# Mutating a minibinder against a nuclear transport factor 2 family protein

The target is a nuclear transport factor 2 family protein from Hanstruepera, possibly a single domain of it. Its site spans helices, strands and loops, mixing aromatic side chains with charged and polar ones.

Target sequence: MTRILLLVAIIISSTAIGQTDETKNVQAAIDTFFEGFHKGDTVLMKTVMMGKFPTQSTYRNKEGKDIIQTGDSNDLLQAIAKRTADQKWDERLLDYVIKVDGNMASAWTPYEFWFNGNFSHCGVNSFQLFHDNGQWKIVYLIDSRRRSDCEANKG

Starting binder, 79 residues: DELDEELAIRVRYIAQMQGPNGNKDELKQALKSLLKSTGDLSDDALKEANAIIDNFDADDEDAINEAAEKVKDAVKKHR

The predicted pose of the binder on its target:
Amino acid sequence: MTRILLLVAIIISSTAIGQTDETKNVQAAIDTFFEGFHKGDTVLMKTVMMGKFPTQSTYRNKEGKDIIQTGDSNDLLQAIAKRTADQKWDERLLDYVIKVDGNMASAWTPYEFWFNGNFSHCGVNSFQLFHDNGQWKIVYLIDSRRRSDCEANKG
Amino acid sequence: DELDEELAIRVRYIAQMQGPNGNKDELKQALKSLLKSTGDLSDDALKEANAIIDNFDADDEDAINEAAEKVKDAVKKHR
Repeated sequence: MTRILLLVAIIISSTAIGQTDETKNVQAAIDTFFEGFHKGDTVLMKTVMMGKFPTQSTYRNKEGKDIIQTGDSNDLLQAIAKRTADQKWDERLLDYVIKVDGNMASAWTPYEFWFNGNFSHCGVNSFQLFHDNGQWKIVYLIDSRRRSDCEANKG
Repeated sequence: DELDEELAIRVRYIAQMQGPNGNKDELKQALKSLLKSTGDLSDDALKEANAIIDNFDADDEDAINEAAEKVKDAVKKHR
């Protein structure tokens, strides 16, 4: 009886810890990405990026048309590396909604972007990640952005 | 070796990040300082690119993207 109860407890604990740890590990990868983003540290950003991957950004133009733009992660890294010290980029994540399935994860992160202490825009990041040899790495990023109907500029 | 493309990317990101809640004159001066500090631009490229920066509508996402492409084209044309 005692050995059977210990095995059941180990299984339950391993399942709970494994699920909780992987959600936290995915969030930590996102936080590392934004730490590098905010500091202009592209070496740090690359530690949670799976090589070169596509990036996309969406908005609605003045004519009411929905637009999507496609670039890649090297374009983003160049912009980060070439930013001057007087250009303080501050992307504030408002929430994390993370789903993990084995070696794949997605992260939904509503955000506000502030430039030099002034509100700029809001939107949502949708990250896709792969568990690469014990490390979660971004393999795709799409965001939406808008300059109205944001929490920071309601009123 | 792709200076024109790198400049277009940086123009786009700076203008998008500052957005309409920023000071338009400060944005345009920051972009012109970026062009001046690049060091590899011909005088004709710099003149044309500065004119593009002076005249685009910084509140219009499409105008930002168009200005970035025009800067790329000006740099490429005067290489």

Nothing here has been measured: the structures and all effects on binding are computed. Each round mutates the parent sequence, the best binder up to that point.

## Round 1: tyrosine 13 to phenylalanine, aspartate 62 to tyrosine

Binder Tyr13, in helix 1, rests against target Asp75, Leu76, Ala79 and Trp89. Binder Asp62, in helix 4, hydrogen-bonds to target Tyr59 and Asn61. The predicted verdict is greatly reduced binding, and the parent stays. The variant cannot be placed reliably, so the missing hydroxyl and the added ring cannot be judged separately.

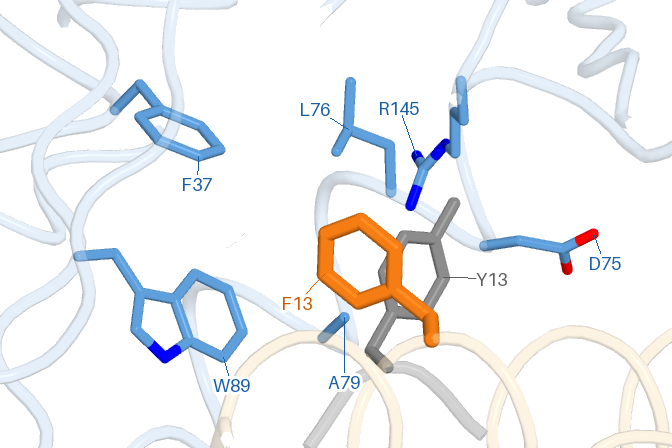
Tyrosine 13 to phenylalanine near target Asp75, Leu76, Ala79 and Trp89, with the old side chain gray, the new one orange and target residues blue. Each close-up shows one of several predicted models, with close polar atoms joined by dashes; the text counts only contacts that most of the models share.

## Round 2: glutamate 5 to lysine

Binder Glu5, in helix 1, has no persistent target contact. Against the parent, the variant is predicted to bind tighter, and Lys5 is carried forward. Lysine makes no lasting contact either, so the contacts leave the gain unexplained.

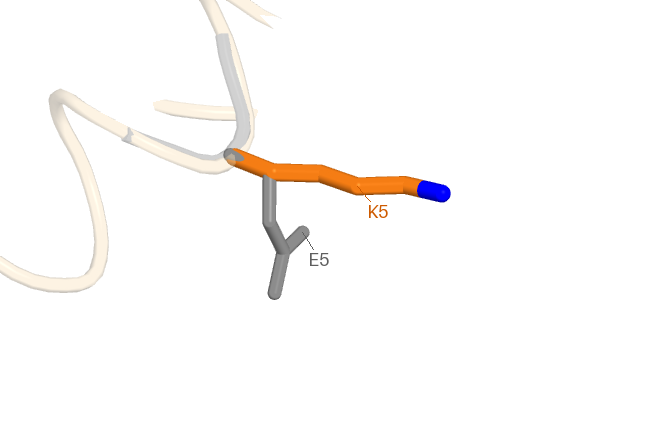
Glutamate 5 to lysine, with no target residue near enough to draw.

## Round 3: aspartate 60 to asparagine, glutamate 61 to glutamine

Binder loop residue Asp60 lies against target Lys62. Binder Glu61, in helix 4, touches target Tyr59 and forms salt bridges with Arg145 and Arg147. The variant brings a predicted loss of affinity and is dropped. Both amides keep the packing, but the salt bridges vanish. Removing negative charge beside basic target residues may be the cost, though neither mutation is isolated.

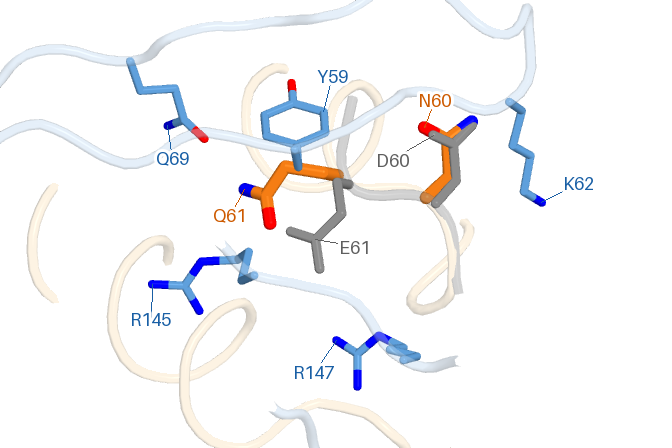
Aspartate 60 to asparagine and glutamate 61 to glutamine, with target Tyr59, Lys62, Arg145 and Arg147.

## Round 4: glutamate 6 to tyrosine, glutamate 61 to glutamine

Binder Glu6, in helix 1, leans on target Gln78, while binder Glu61 pairs with the target arginines. In silico, the mutations should leave affinity about the same, and the parent stands. Tyr6 only grazes target Gln78 and Lys82, and Gln61 again forfeits the salt bridges. These may be dispensable, or new contacts, such as binder Gln18 hydrogen-bonding to target Trp89, may compensate.

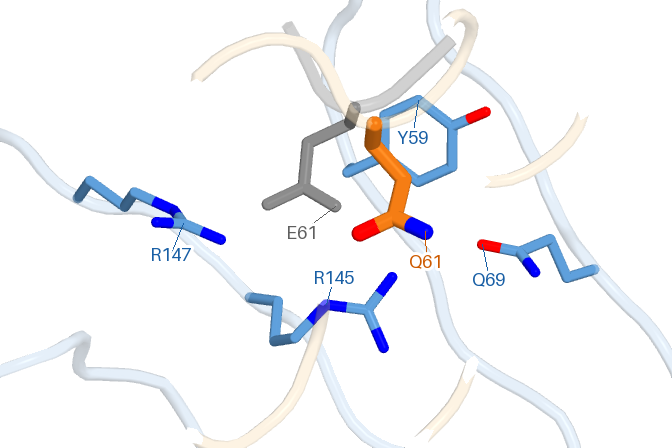
Glutamate 61 to glutamine, with target Tyr59, Arg145 and Arg147.

## Round 5: tyrosine 13 to glutamate

The binder's Tyr13 ring sits on target Asp75, Leu76 and Ala79. The computed verdict is sharply reduced binding, so tyrosine stays. No dependable binding geometry emerges. Glutamate probably suits this spot poorly, offering less nonpolar surface and a negative charge near target Asp75.

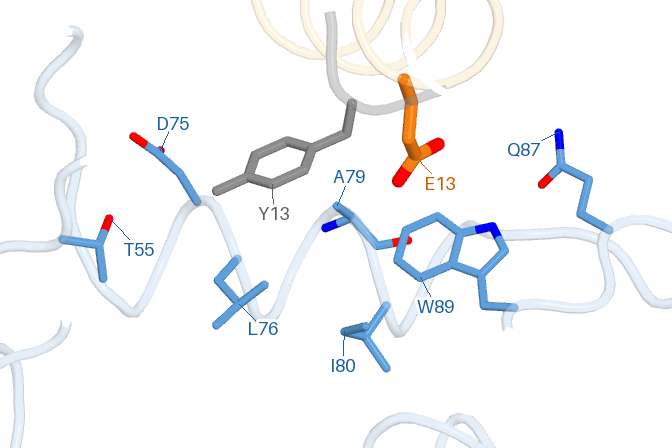
Tyrosine 13 to glutamate, with target Asp75, Leu76, Ala79 and Trp89.

## Round 6: aspartate 62 to glutamine

Binder Asp62 hydrogen-bonds to target Tyr59 and Asn61, close to the like-charged Glu63. The variant is expected to bind more weakly than the parent and is set aside. Gln62 keeps only the bond to Asn61. The short carboxylate's fit to both partners seems to outweigh any repulsion.

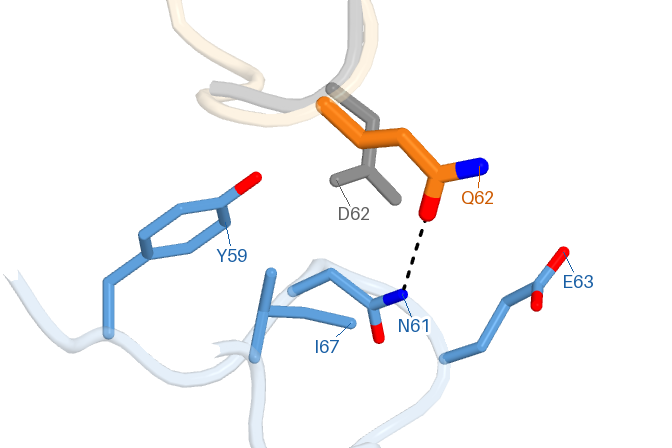
Aspartate 62 to glutamine, with target Tyr59, Asn61 and Glu63.

## Round 7: glutamate 61 to phenylalanine

Binder Glu61 contacts target Tyr59 and pairs with Arg145 and Arg147. The prediction is near parity in affinity, and glutamate remains. Phe61 spreads over target Tyr59, His121, Arg145, Arg146 and Arg147. Aromatic rings pack well against arginine, which may offset the lost salt bridges. As in round 4, this charge looks replaceable.

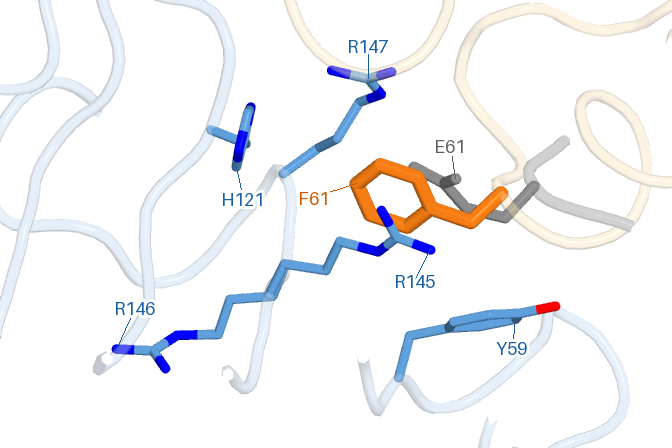
Glutamate 61 to phenylalanine, with target Tyr59, His121 and Arg145 to Arg147.

## Round 8: alanine 15 to serine

Binder Ala15, in helix 1, just brushes target Arg147. In silico, serine should hardly alter affinity, and it is not adopted. Its contact is equally faint, suggesting that the hydroxyl has little to engage.

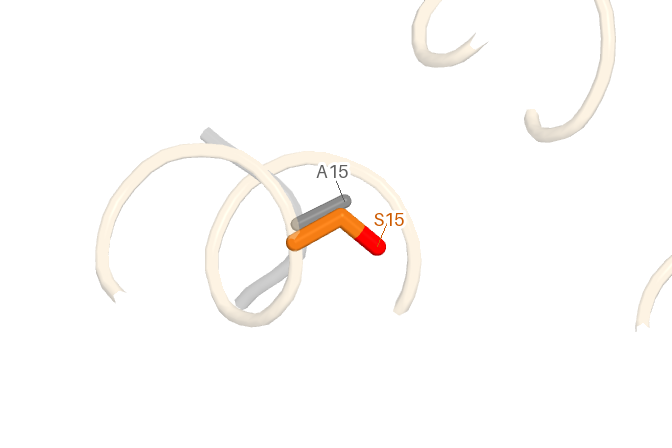
Alanine 15 to serine, with no target residue within drawing range.

## Round 9: glutamine 16 to aspartate

Binder Gln16, in helix 1, hydrogen-bonds to target Gln69, lies against Arg145 and bonds to Arg147 through its backbone. The modelled verdict is reduced binding, leaving the parent in place. Asp16 gains a salt bridge with Arg145 but loses Gln69. The ion pair may not repay the cost of stripping water from a carboxylate, and aspartate is also a poor helix former.

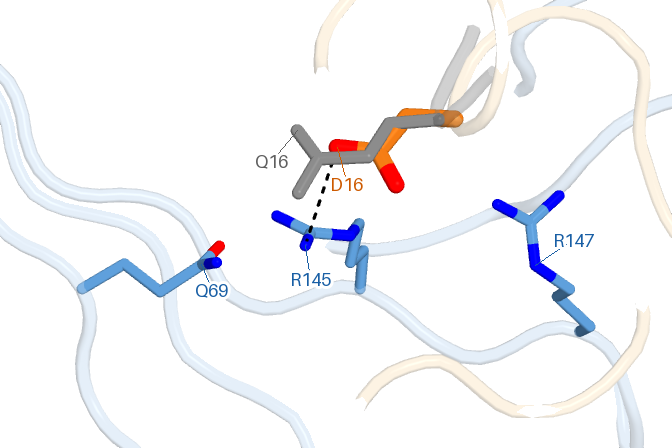
Glutamine 16 to aspartate, with target Gln69, Arg145 and Arg147.

## Round 10: tyrosine 13 to histidine

Binder Tyr13 covers target Asp75, Leu76 and Ala79. Compared with the parent, the variant is predicted to bind far more weakly and is discarded. Its position on the target is uncertain. A smaller, more polar ring presumably cannot fill tyrosine's place.

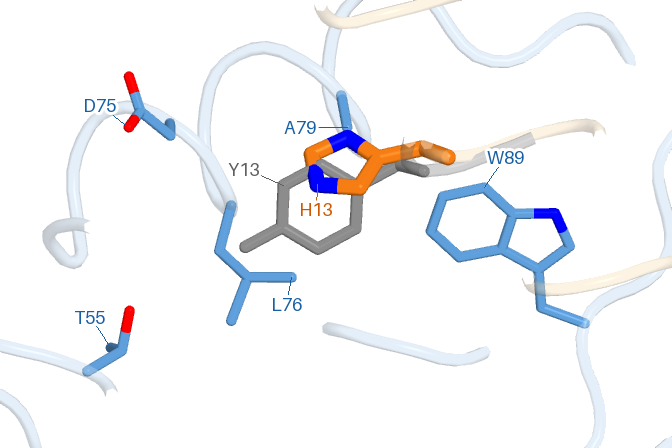
Tyrosine 13 to histidine, with target Asp75, Leu76, Ala79 and Trp89.

## Round 11: arginine 10 to glutamine

Binder Arg10, in helix 1, lies along target Lys82 and hydrogen-bonds to its backbone. The mutation yields a predicted gain in affinity and joins the parent sequence. Gln10 still touches Lys82 and now bonds to the backbone of target Gln78. A neutral amide probably relieves repulsion between positive charges while preserving hydrogen bonding.

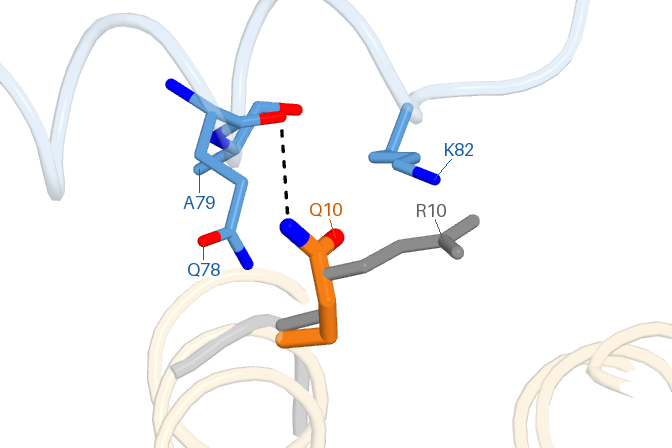
Arginine 10 to glutamine, with target Gln78, Ala79 and Lys82.

## Round 12: isoleucine 14 to methionine

Binder Ile14, in helix 1, rests on target Gln87. In silico, methionine should raise affinity, and it is kept. Met14 touches the same residue, so the contacts offer no explanation, though a flexible, unbranched side chain may settle more easily into the helix.

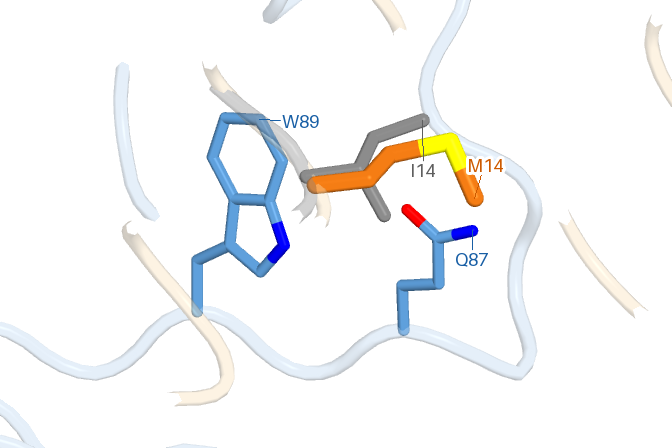
Isoleucine 14 to methionine, with target Gln87 and Trp89.

## Round 13: glutamate 6 to tyrosine, glutamine 10 to tyrosine

Binder Glu6 now contacts target Gln78 and forms a salt bridge with Lys82. Binder Gln10 touches target Lys82 and hydrogen-bonds to Gln78 and the Ala79 backbone. The predicted verdict is reduced binding, and the parent is retained. The rings pack against Gln78 and Lys82 respectively but make none of the polar bonds. Those losses are a plausible cause, though the blame cannot be divided.

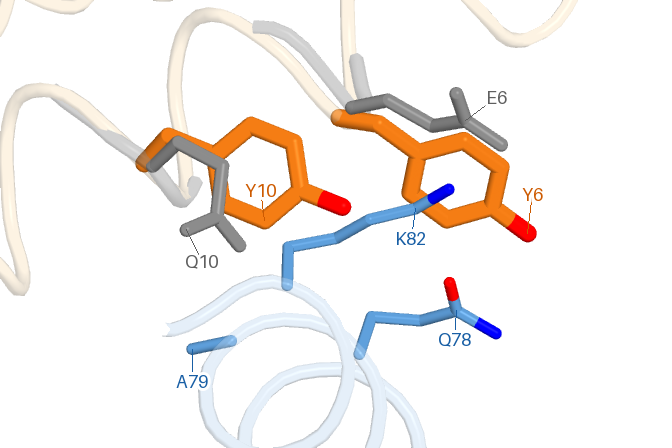
Glutamate 6 and glutamine 10, each to tyrosine, with target Gln78, Ala79 and Lys82.

## Round 14: glutamine 16 to leucine, asparagine 65 to tyrosine

Binder Gln16 hydrogen-bonds to target Gln69, and binder Asn65, in helix 4, to target Tyr59 and Gln69. This variant is predicted to bind tighter than the parent and replaces it. Leu16 lies against target Arg145, while Tyr65 covers Tyr59 and Gln69 and hydrogen-bonds to Arg145. Binder Arg12 also gains a salt bridge with target Asp75, as binder Glu61 loses its own with target Arg147. Trading exposed hydrogen bonds for broader packing may explain the gain, which belongs to the pair.

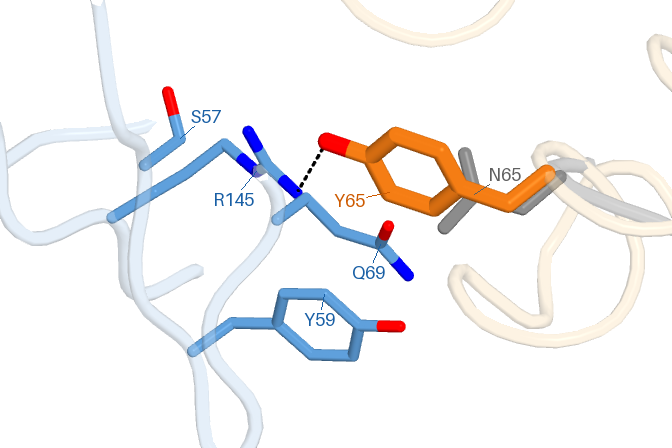
Asparagine 65 to tyrosine, with target Tyr59, Gln69 and Arg145.

## Round 15: tyrosine 13 to isoleucine

Binder Tyr13 contacts target Asp75, Leu76, Ala79 and Trp89. The result is a large predicted loss of affinity, so the parent holds. Ile13 no longer reaches Leu76, and binder Gly19, Asn21 and Asp59 lose hydrogen bonds to the target. A short, branched side chain apparently cannot seat the helix as tyrosine does.

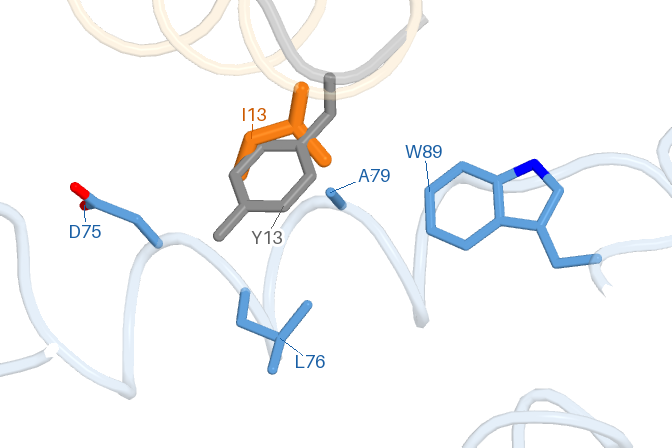
Tyrosine 13 to isoleucine, with target Asp75, Leu76, Ala79 and Trp89.

## Round 16: aspartate 57 to leucine, aspartate 60 to asparagine

In a binder loop, Asp57 forms a salt bridge with target Lys62, and Asp60 lies against that same lysine. In silico, the mutations should lower affinity steeply, and neither is kept. No reliable complex is predicted. Lost attraction to the lysine or a disturbed loop could be responsible.

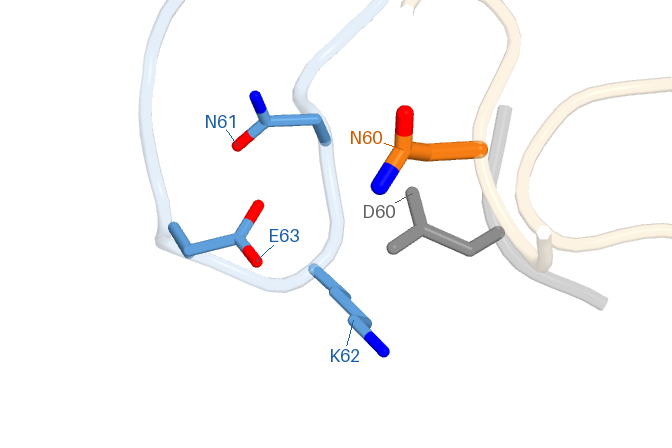
Aspartate 60 to asparagine, with target Asn61, Lys62 and Glu63.

## What the target wants from a binder

The best design comes from round 14 and carries Lys5, Gln10, Met14, Leu16 and Tyr65. It is predicted to bind far better than the start, with a confidently modelled interface.

Final sequence: DELDKELAIQVRYMALMQGPNGNKDELKQALKSLLKSTGDLSDDALKEANAIIDNFDADDEDAIYEAAEKVKDAVKKHR

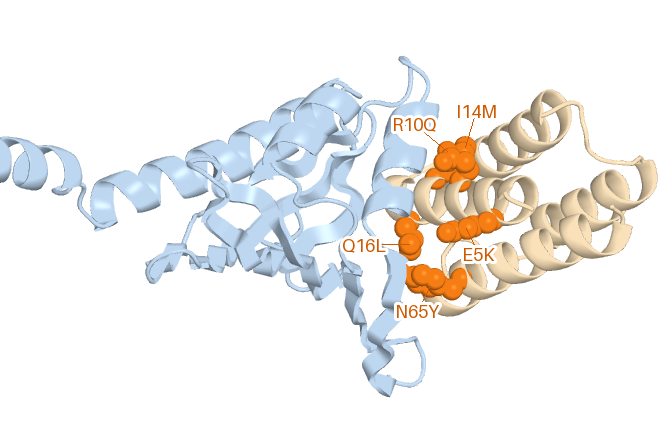
The final complex, with the target pale blue, the binder pale orange and side chains that differ from the start as orange spheres.

Above all, the predictions favor tyrosine at binder position 13, against target Asp75, Leu76, Ala79 and Trp89. Glutamate, histidine and isoleucine each fare far worse, while phenylalanine is never tested alone. Nearby, binder Met17 packs against target Trp89 and Phe113, and binder Gln18 against target Phe115, though neither is varied.

Beside target Lys82, the predictions favor a neutral amide at binder position 10. Around target Tyr59, Gln69 and Arg145, they favor binder Leu16 and Tyr65 together, with Asp62 bonding to target Tyr59 and Asn61. Binder position 61 tolerates glutamate or phenylalanine, and Lys5 and Met14 help for unclear reasons.

They argue against aspartate at binder position 16, glutamine at 62, paired tyrosines at 6 and 10, and removing both binder aspartates that face target Lys62.